# Refining a Nanobody Against a Redox Disulfide Domain

The target is the hybrid cluster protein-associated redox disulfide domain-containing protein from Thermosyntropha, and the binder is a nanobody.

Target sequence: MLNKEMLVVDVVEKFPCTEEVFKKYEEKAGNCIMCSHLFNTLEAVSRDYGLDLEQFMQDLEQSIKKGERVIF

Starting binder sequence: EVQLQASGGGFVQPGGSLRLSCAASGAIFNALGVGWFRQAPGKEREFVSAILFGEPDKHYYADSVKGRFTISRDNSKNTVYLQMNSLRAEDTATYYCAWIFRDGGGRLLIYWGQGTQVTVSS

A model of the two together, with the target as the first chain:
């Protein structure tokens, strides 16, 4: 489960599949979240880009669950 | 291929100072920035400080180190420094630098240096 206080870089490193979620939100915002907020918390990203924090977190967690269905 | 050389760790008394260096060589074009992380035994790796390269550079600090640590880079842009002042026992950890790039497909590439030990003890 993700925590809103986690940094973008930590999330992408632990769960590489989340990178696509960040790219989706970057297209909406017209800005590169992973370039400008890589070392900011998920909460700060949602605040700075006017995102719905709960939806943002849910999208990230869903991408992690899809990635976990890959057998190790 | 990027090759990283981290140095500057050591043993220091509380209140002392150390300067860590992280030098990169190889394919260093278009680096986005450098992060410093630390890990103490039995704990998860935590963020310490970062610099995102730009005009101007953007500097980031974890709350626990603000006002005590300063991140910078040299004019050649191949080396990033972490100046650590007013060190405390809780700063004891292995410190890692990570160079961050974006490849031609837009993916983040993170290259980790080998750790350097910082021990703060009376």
């Amino acid at each position: 489960m993700l925590n809103k206080e986690m940094l973008v870089v930590d999330v992408v490193e632990k769960f590489p599949c989340t990178e696509e979620v960040f790219k989706k939100y970057e297209e909406k915002a017209g800005n590169c979240i992973m370039c400008s907020h890589l070392f900011n918390t998920l909460e700060a990203v949602s605040r700075d880009y006017g995102l719905d924090l709960e939806q943002f977190m849910q999208d990230l967690e869903q991408s992690i669950k899809k990635g976990e269905r890959v057998i190790f | 291929e990027v090759q990283l050389q981290a140095s500057g760790g050591g043993f220091v008394q509380p209140g002392g100072s150390l300067r860590l260096s992280c030098a990169a060589s190889g394919a260093i074009f278009n680096a986005l920035g450098v992060g410093w992380f630390r890990q103490a035994p039995g704990k998860e790796r935590e963020f310490v400080s970062a610099i995102l390269f730009g005009e101007p550079d953007k500097h980031y600090y974890a709350d626990s180190v603000k006002g005590r640590f300063t991140i910078s880079r040299d004019n050649s842009k191949n080396t990033v420094y972490l100046q650590m002042n007013s060190l405390r026992a809780e700063d004891t950890a292995t410190y890692y630098c990570a160079w961050i790039f974006r490849d031609g497909g837009g993916r983040l590439l993170i290259y980790w240096g080998q750790g350097t030990q910082v021990t703060v003890s009376s």

Every structure and every outcome described here is computed, a model's own judgement of the interface, and nothing has been measured in the laboratory. Residues are numbered sequentially along each chain, not by an antibody scheme.

## Gly35Ser with Arg102Ile

The first mutant changes the starting design, the first parent, at two places: Gly35Ser in CDR1 and Arg102Ile in CDR3. The calculation neither favors nor disfavors the pair, so the parent stays. In the parent, the binder's Arg102 lies against Met34 of the target, while Gly35 only grazes Phe39. In the mutant, Ile102 has no lasting contact, and Ser35 just brushes Leu38. The binder also settles in a different pose, so the contacts cannot be matched one to one, and they do not explain the even result.

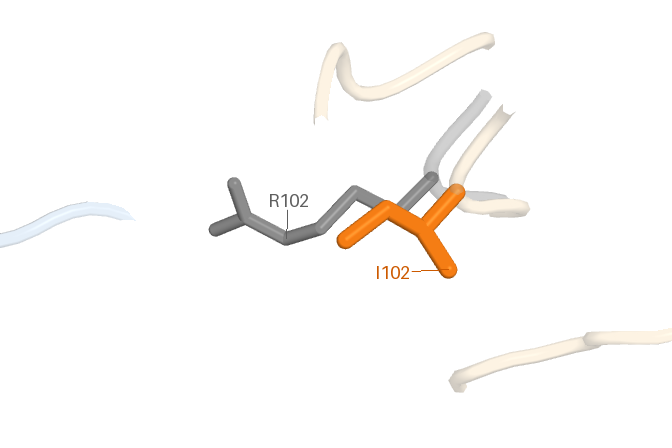
Arg102Ile, with the old side chain gray, the new one orange and the target's residues blue; the old binder is laid onto the new pose, and no target residue is close enough to be drawn. Here and below, any dashes link polar atoms that lie close in one sampled model; the text counts only contacts that most of the models share.

## Arg102Trp with Gly105Ser

This mutant makes two changes in CDR3, Arg102Trp and Gly105Ser. It is favored by the calculation and becomes the new parent. Trp102 rests on the target's Met34, as Arg102 did, and Ser105 touches Lys23 as lightly as the glycine before it. Nearby, Ile100 now reaches Val9, Arg107 lies along Glu19, and the backbone of Gly106 hydrogen-bonds to Lys23. A likely reason is that a broad aromatic ring suits the nonpolar Met34 better than a charged side chain does, though the two changes came together and neither can claim the gain alone.

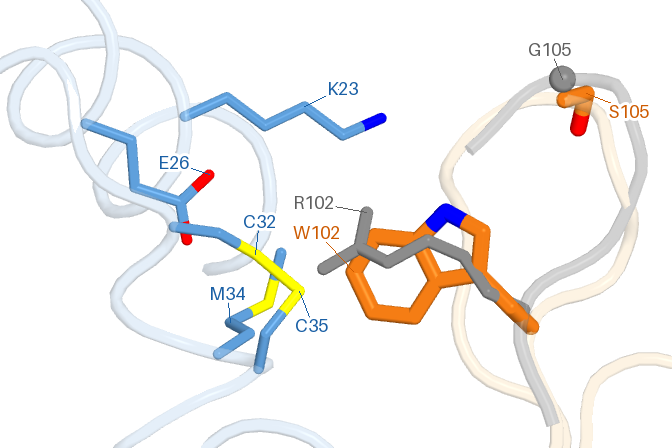
Arg102Trp and Gly105Ser, drawn with target residues Lys23, Glu26, Cys32, Met34 and Cys35.

## Trp102Phe

A single change, Trp102Phe, swaps one aromatic side chain for a smaller one. Predicted affinity is about equal to the parent's, and the parent is kept. Phe102 still covers the target's Met34 and adds contacts with Cys32 and Cys35, while Leu108 gains Leu38. Against that, Ile100 lets go of Val9 and Arg107 of Glu19. The even result probably reflects what the two side chains share: both are aromatic and largely nonpolar.

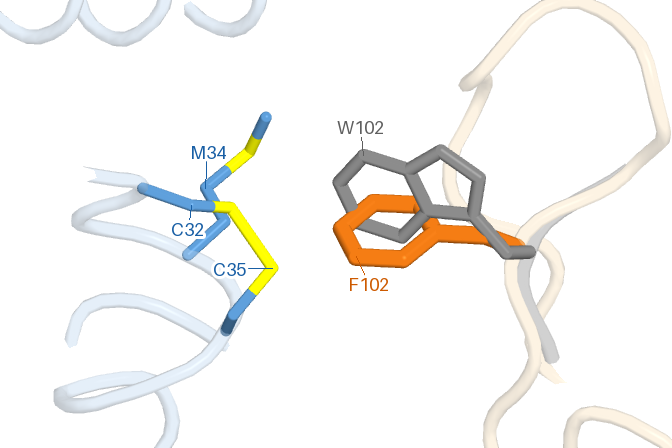
Trp102Phe beside target residues Cys32, Met34 and Cys35.

## Ile51Ala, Ser105Lys and Arg107Gly

Three changes arrive together: Ile51Ala in CDR2, and Ser105Lys and Arg107Gly in CDR3. Again the calculation sees no real difference, and the parent stays. Position 51 grazes the target's Phe39 before and after, and position 105 does the same with Lys23. The visible loss is at 107, where arginine pairs its positive charge with Glu20 and lies against Glu19; glycine, with no side chain, only skims Glu19 and Met34. The Gly106 backbone bond to Lys23 goes too. Perhaps the exposed charge pair is worth little here, but an offsetting gain from another change cannot be excluded.

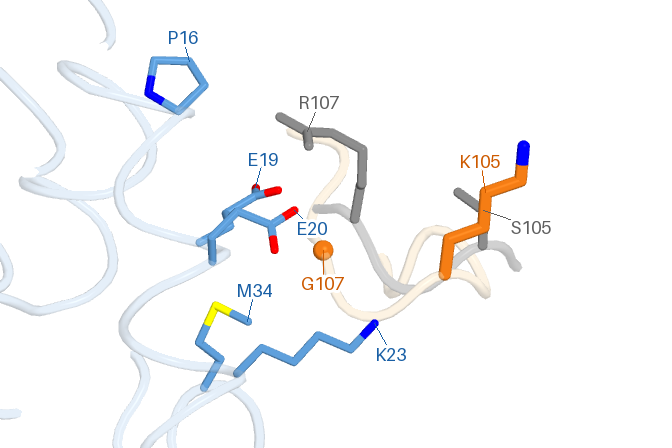
Arg107Gly and Ser105Lys, with target residues Pro16, Glu19, Glu20, Lys23 and Met34.

## Gly35Leu

Here the only change is Gly35Leu, in CDR1. It is strongly disfavored, and the parent is unchanged. Gly35 makes just a slight contact with the target's Phe39. With leucine in its place the model finds no binding pose it trusts, so there are no new contacts to read. The likeliest reason is size: leucine puts a bulky side chain where glycine has none.

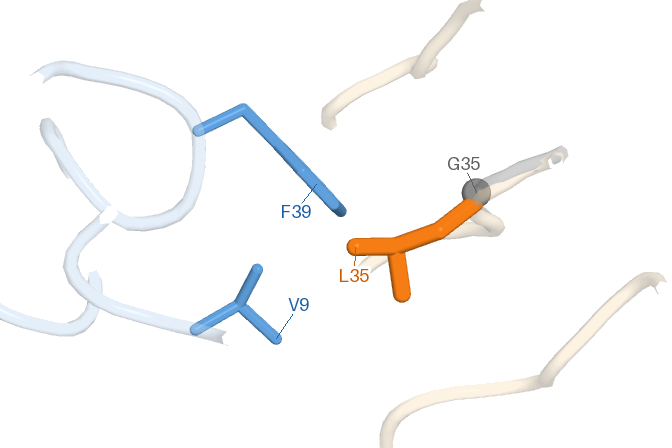
Gly35Leu laid onto the parent's pose, near target residues Val9 and Phe39.

## Leu52Ile, Ile100Leu and Ser105Thr

This mutant combines three conservative changes: Leu52Ile in CDR2, with Ile100Leu and Ser105Thr in CDR3. Predicted affinity is lower, and the parent holds its place. In the parent, Leu52 lies against the target's Ser36, Leu38 and Phe39, and Ile100 covers Val9, Leu38 and Phe39; Ser105 merely touches Lys23. The mutant has no reliable pose. Leucine and isoleucine are equally nonpolar but differently branched, so shape may matter here, though nothing shows which of the three changes does the harm.

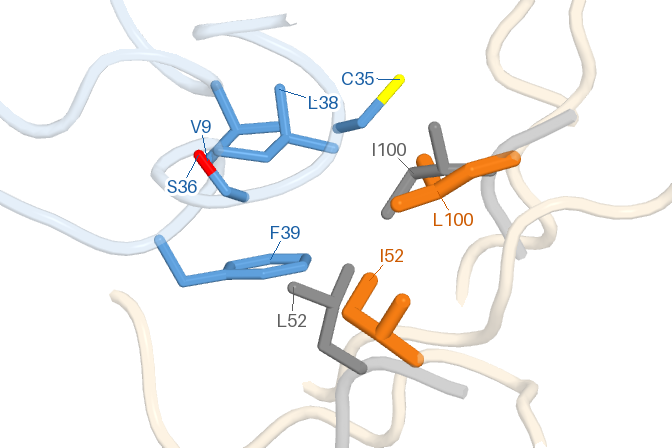
Leu52Ile and Ile100Leu, with target residues Val9, Cys35, Ser36, Leu38 and Phe39.

## Gly33Ala with Ile110Phe

One change falls in CDR1, Gly33Ala, and one in CDR3, Ile110Phe. The pair is favored by the calculation and is carried forward as the new parent. Gly33 has no lasting contact with the target, whereas Ala33 rests on Phe39. Ile110 lies against Glu13 alone, but Phe110 also covers Val9 and Val12 on the same helix. Leu52 loses Leu38 and Ile100 loses Val9 in exchange. The added nonpolar contact at both positions is a plausible reason for the gain, which the two changes share.

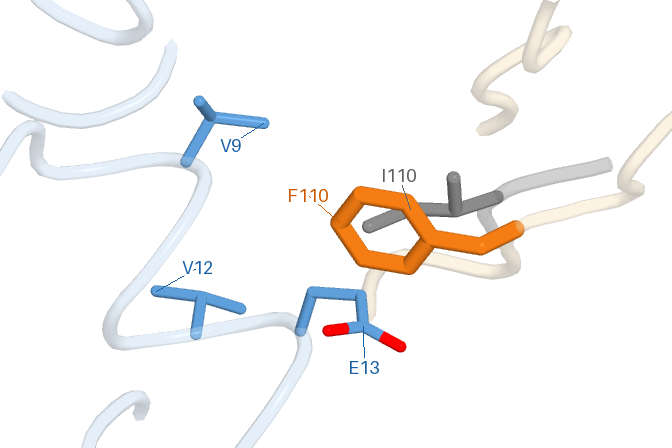
Ile110Phe against target residues Val9, Val12 and Glu13.

## Ala50Lys with Leu52Ser

Both changes, Ala50Lys and Leu52Ser, sit in CDR2. Predicted affinity is far lower, and the parent remains. Ala50 and Leu52 both lie on the target's Phe39, and Leu52 also meets Ser36. The mutant yields no pose worth reading. A charged side chain and a small polar one are probably poor company for the nonpolar ring of Phe39, but the two effects cannot be separated.

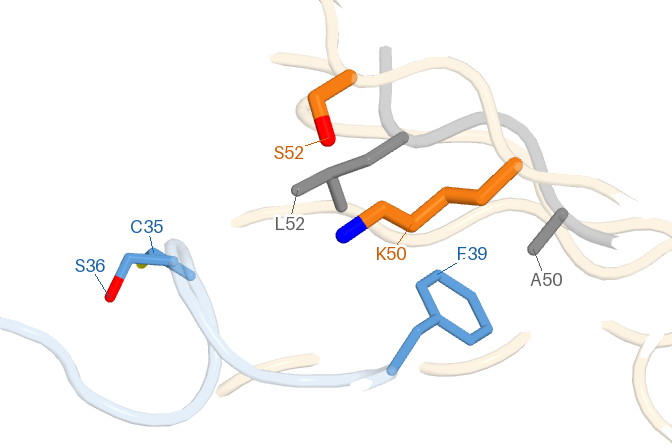
Ala50Lys and Leu52Ser, drawn with target residues Cys35, Ser36 and Phe39.

## Ala50Leu with Leu52Trp

The same two CDR2 positions change again, this time to larger nonpolar side chains: Ala50Leu and Leu52Trp. The calculation strongly disfavors this pair as well, so the parent does not move. Once more the contacts with Phe39 and Ser36 of the target give way to a model without a dependable pose. Since both new side chains are nonpolar, crowding is the more likely trouble, from either change or from both.

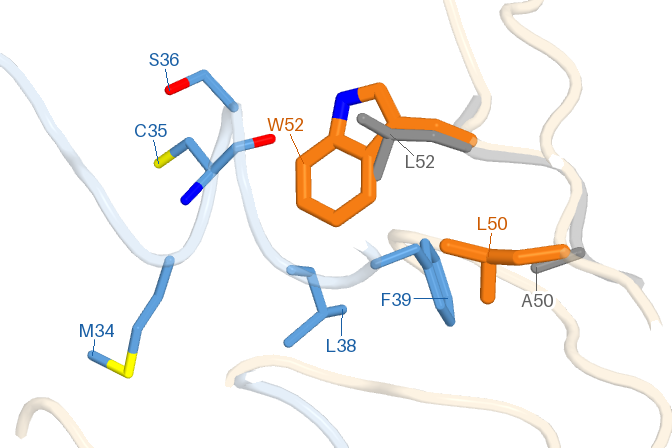
Leu52Trp and Ala50Leu laid onto the parent's pose, with target residues Met34, Cys35, Ser36, Leu38 and Phe39.

## Phe110Tyr

Phe110Tyr, alone in CDR3, adds one hydroxyl group to the ring. Predicted affinity is lower, and the parent is retained. Tyr110 keeps its contact with the target's Val9 and Glu13 and gains a hydrogen bond to the backbone of Val9, yet it loses Val12. The extra bond evidently does not make up the difference. A polar group added beside nonpolar valines may be the cost.

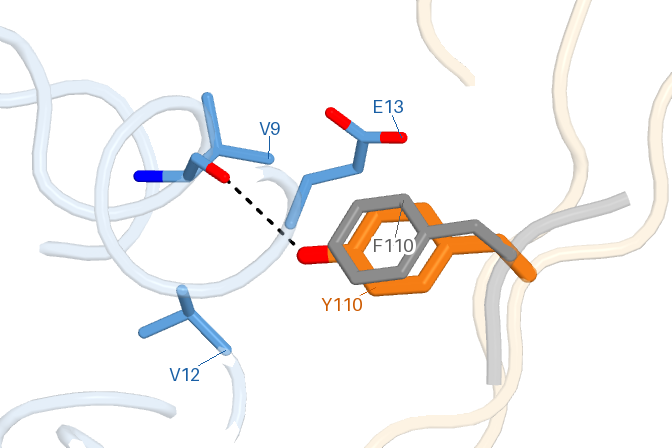
Phe110Tyr beside target residues Val9, Val12 and Glu13.

## Ala33Ser

Another single change, Ala33Ser, swaps a methyl group for a hydroxymethyl in CDR1. It is disfavored by the calculation, and the parent stands. Ser33 still rests on the target's Phe39, but Leu52 no longer does. Alanine's purely nonpolar side chain is probably the better neighbor for that aromatic ring.

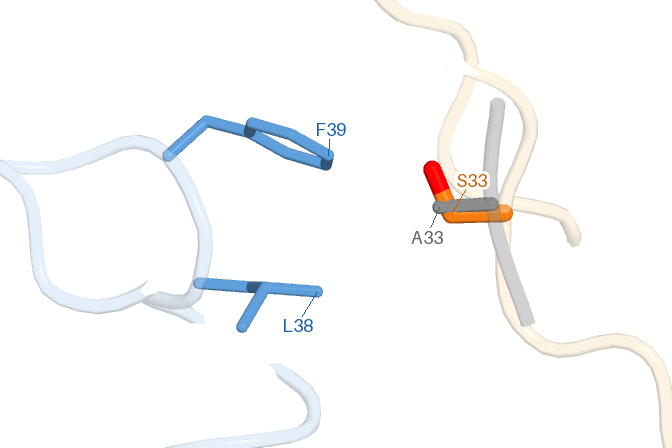
Ala33Ser near target residues Leu38 and Phe39.

## Gly106Trp with Phe110Trp

Two tryptophans enter CDR3, through Gly106Trp and Phe110Trp. Predicted affinity falls, and the parent is kept. Trp106 gains broad contact with the target's Lys23, Glu26 and Cys32, but the backbone hydrogen bond from position 106 to Lys23 disappears. Trp110 holds Val9 and Glu13 and loses Val12. Elsewhere, Leu32 moves from Leu38 to Cys35, Leu108 gains Met34, and Trp112 leaves Glu13. More contact is thus not a better prediction here; the two bulky rings may disturb neighbors that already fit.

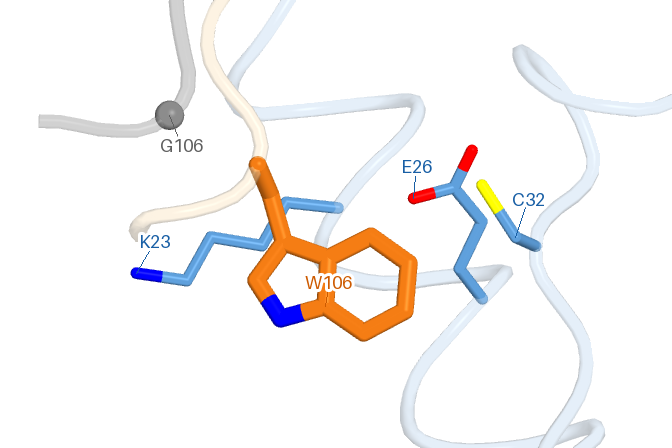
Gly106Trp with target residues Lys23, Glu26 and Cys32.

## Leu52Ile with Phe101Leu

Leu52Ile returns in CDR2, now paired with Phe101Leu in CDR3. This mutant is favored by the calculation and becomes the parent. Ile52 keeps the target's Phe39 but gives up Ser36, while Tyr60 gains a hydrogen bond to the Ser36 backbone. Leu32 loses Leu38. Position 101 has no lasting contact with the target before or after. The contacts do not clearly account for the gain, and the credit cannot be divided between the changes.

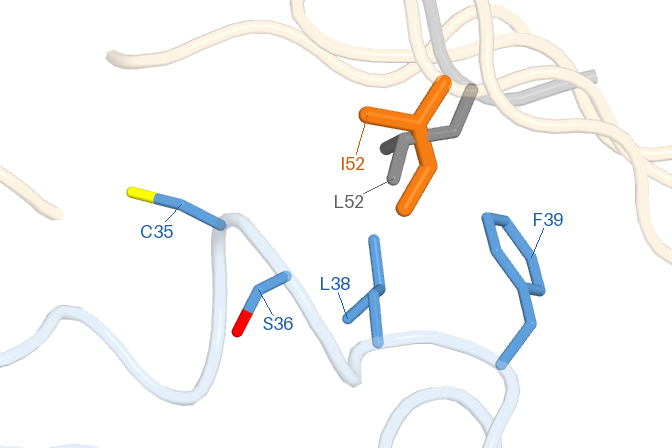
Leu52Ile with target residues Cys35, Ser36, Leu38 and Phe39.

## Gly106Met with Phe110Leu

In CDR3, Gly106Met and Phe110Leu change together. The result is a far lower predicted affinity, and the parent stays. Gly106 makes only slight contact with the target's Glu19, while Phe110 lies on Val9 and Glu13. No trustworthy pose emerges for the mutant. Leucine lacks the flat aromatic surface of phenylalanine, which may contribute, but methionine at 106 is an equally open suspect.

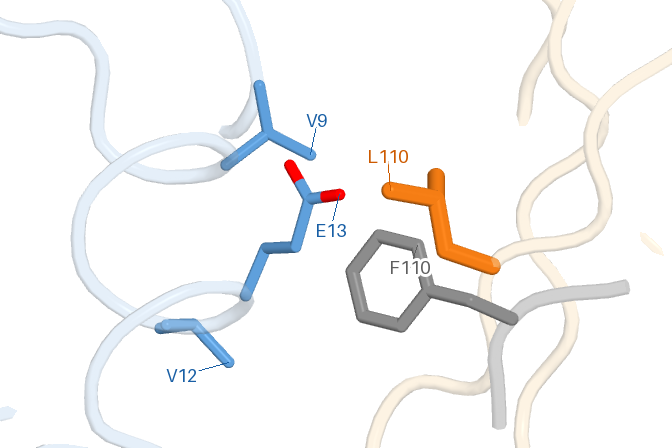
Phe110Leu with target residues Val9, Val12 and Glu13.

## Leu109Val

Leu109Val is a lone change in CDR3, trimming a nonpolar side chain slightly. It is favored by the calculation and is carried forward as the parent. Neither leucine nor valine at 109 has lasting contact with the target, so any effect must be indirect. Next door, Leu108 now lies against Glu19, and Phe110 covers Val12 as well as Val9 and Glu13. The smaller side chain may let the loop sit a little better.

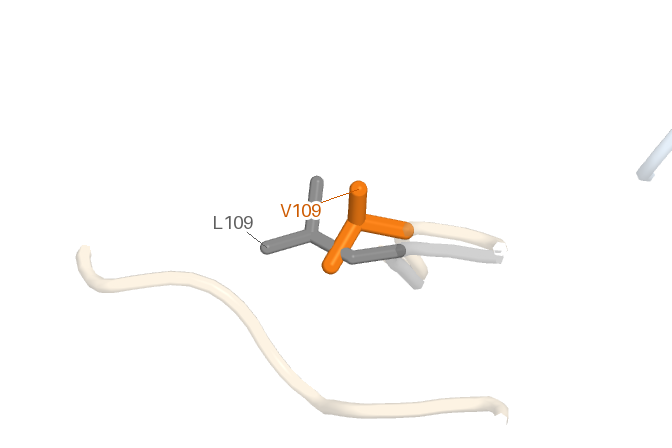
Leu109Val, where no target residue is close enough to be drawn.

## Leu32Gln, Leu108Trp and Phe110Leu

This mutant carries Leu32Gln in CDR1, plus Leu108Trp and Phe110Leu in CDR3. It is strongly disfavored, leaving the parent in place. The parent's Leu32 lightly touches Met34, Cys35 and Leu38 of the target, Leu108 lies on Glu19 and bonds to it through its backbone, and Phe110 covers Val9, Val12 and Glu13. None of this can be traced in the mutant, which has no reliable pose. Three altered contact positions at once may simply be too many, and no single culprit can be named.

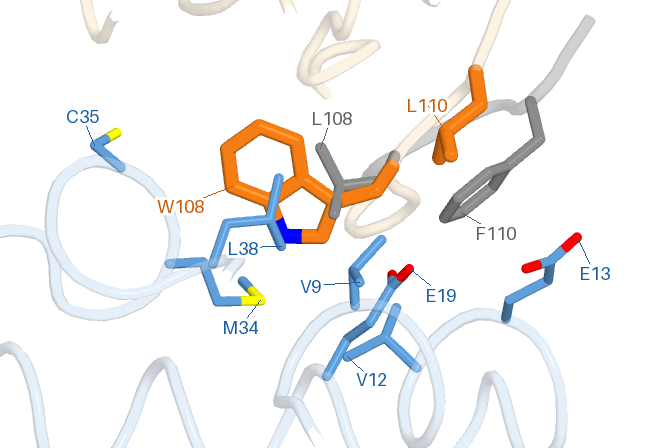
Leu108Trp and Phe110Leu, with target residues Val9, Val12, Glu13, Glu19, Met34, Cys35 and Leu38.

## Ile100Gln, Gly106Arg and Leu108Ser

All three changes, Ile100Gln, Gly106Arg and Leu108Ser, lie in CDR3. Predicted affinity drops far below the parent's, and the parent remains. Ile100 rests on the target's Leu38 and Phe39, while Gly106 and Leu108 offer backbone hydrogen bonds to Lys23 and Glu19. The mutant's pose is too uncertain to interpret. One plausible problem is arginine's positive charge next to the positive Lys23, but the other two changes may matter as much.

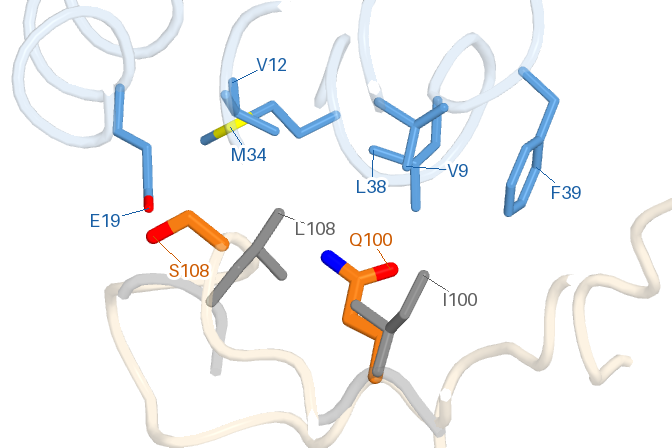
Leu108Ser and Ile100Gln laid onto the parent's pose, with target residues Val9, Val12, Glu19, Met34, Leu38 and Phe39.

## Leu32His, Ile52Leu and Arg107Ser

Three loops' worth of change come together: Leu32His in CDR1, Ile52Leu in CDR2 and Arg107Ser in CDR3. The calculation favors the mutant, and it becomes the parent. His32 hydrogen-bonds to the backbone of the target's Met34 and lies against Cys35, where leucine made only light contact. Leu52 regains Ser36 and keeps Phe39. Ser107 exchanges the charge pair with Glu20 for a hydrogen bond to Glu19. Leu108 gains Met34 and Leu38 but leaves the side of Glu19, and Tyr60 loses its bond to Ser36. Histidine's ability to hydrogen-bond, which leucine's side chain lacks, may help, though the gain belongs to the set.

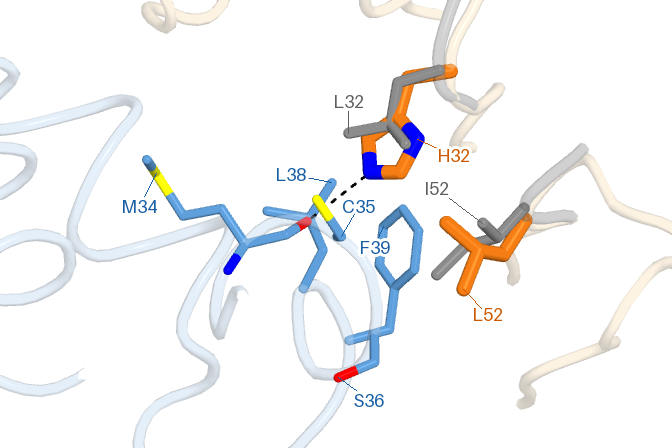
Ile52Leu and Leu32His, with target residues Met34, Cys35, Ser36, Leu38 and Phe39.

## Leu52Arg with Gly106Phe

The last mutant joins Leu52Arg in CDR2 to Gly106Phe in CDR3. It is strongly disfavored by the calculation, and the parent stays. Leu52 lies on the target's Ser36 and Phe39, and Gly106 bonds to Lys23 through its backbone; the mutant offers no confident replacement for either. A charged side chain at the nonpolar Phe39 is a likely difficulty, but phenylalanine at 106 could be another.

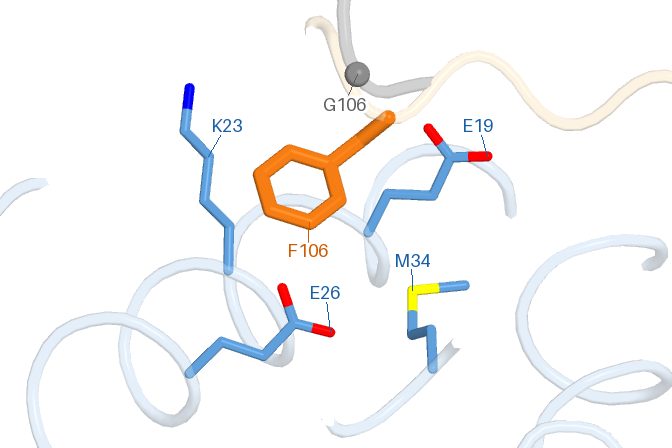
Gly106Phe with target residues Glu19, Lys23, Glu26 and Met34.

## The Final Design

The best design is the parent that came from Leu32His, Ile52Leu and Arg107Ser. Its predicted affinity is far higher than the starting design's, and its modelled interface is confident. It differs from the start by Leu32His, Gly33Ala, Phe101Leu, Arg102Trp, Gly105Ser, Arg107Ser, Leu109Val and Ile110Phe.

Final binder sequence: EVQLQASGGGFVQPGGSLRLSCAASGAIFNAHAVGWFRQAPGKEREFVSAILFGEPDKHYYADSVKGRFTISRDNSKNTVYLQMNSLRAEDTATYYCAWILWDGSGSLVFYWGQGTQVTVSS

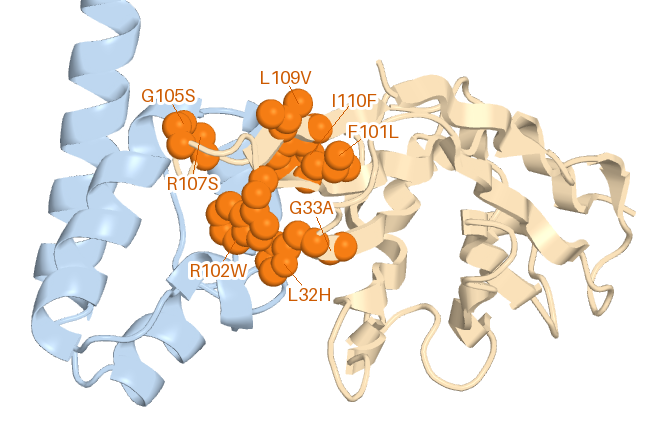
The whole final complex, with the target pale blue, the binder pale orange and the side chains that differ from the start shown as orange spheres.

## What This Target Wants from a Binder

The predictions favor a nonpolar surface around the target's Phe39, built by binder residues Ala33, Phe47, Ala50, Leu52 and Tyr60. Position 33 wants a small nonpolar side chain: alanine is preferred to serine in a direct comparison. Position 50 is best left as alanine, since lysine and leucine both appear only in strongly disfavored pairs. Position 52 suits leucine or isoleucine, with no clear choice between them; serine, tryptophan and arginine all occur in strongly disfavored combinations. Position 35 needs to stay small, because leucine alone is strongly disfavored.

On the helix bearing Val9, Val12 and Glu13, the predictions favor phenylalanine at 110. Tyrosine is worse on its own, and tryptophan and leucine fare badly in company. Near Met34, an aromatic side chain at 102 works well, with tryptophan and phenylalanine about equal. Histidine at 32 looks promising, but it was tested only with other changes, and glutamine's failure in another set warns against assuming that any polar side chain will do.

Glycine at 106 and leucine at 108 bond to Lys23 and Glu19 through their backbones. Every replacement tried at either position belongs to a disfavored mutant, always alongside other changes, so keeping both is the cautious course. Position 107 is more forgiving: arginine, glycine and serine all appear in workable designs. Finally, Leu109Val shows that a residue without direct contact can still shift the prediction. What to avoid is bulk where the fit is close, and charge against Phe39.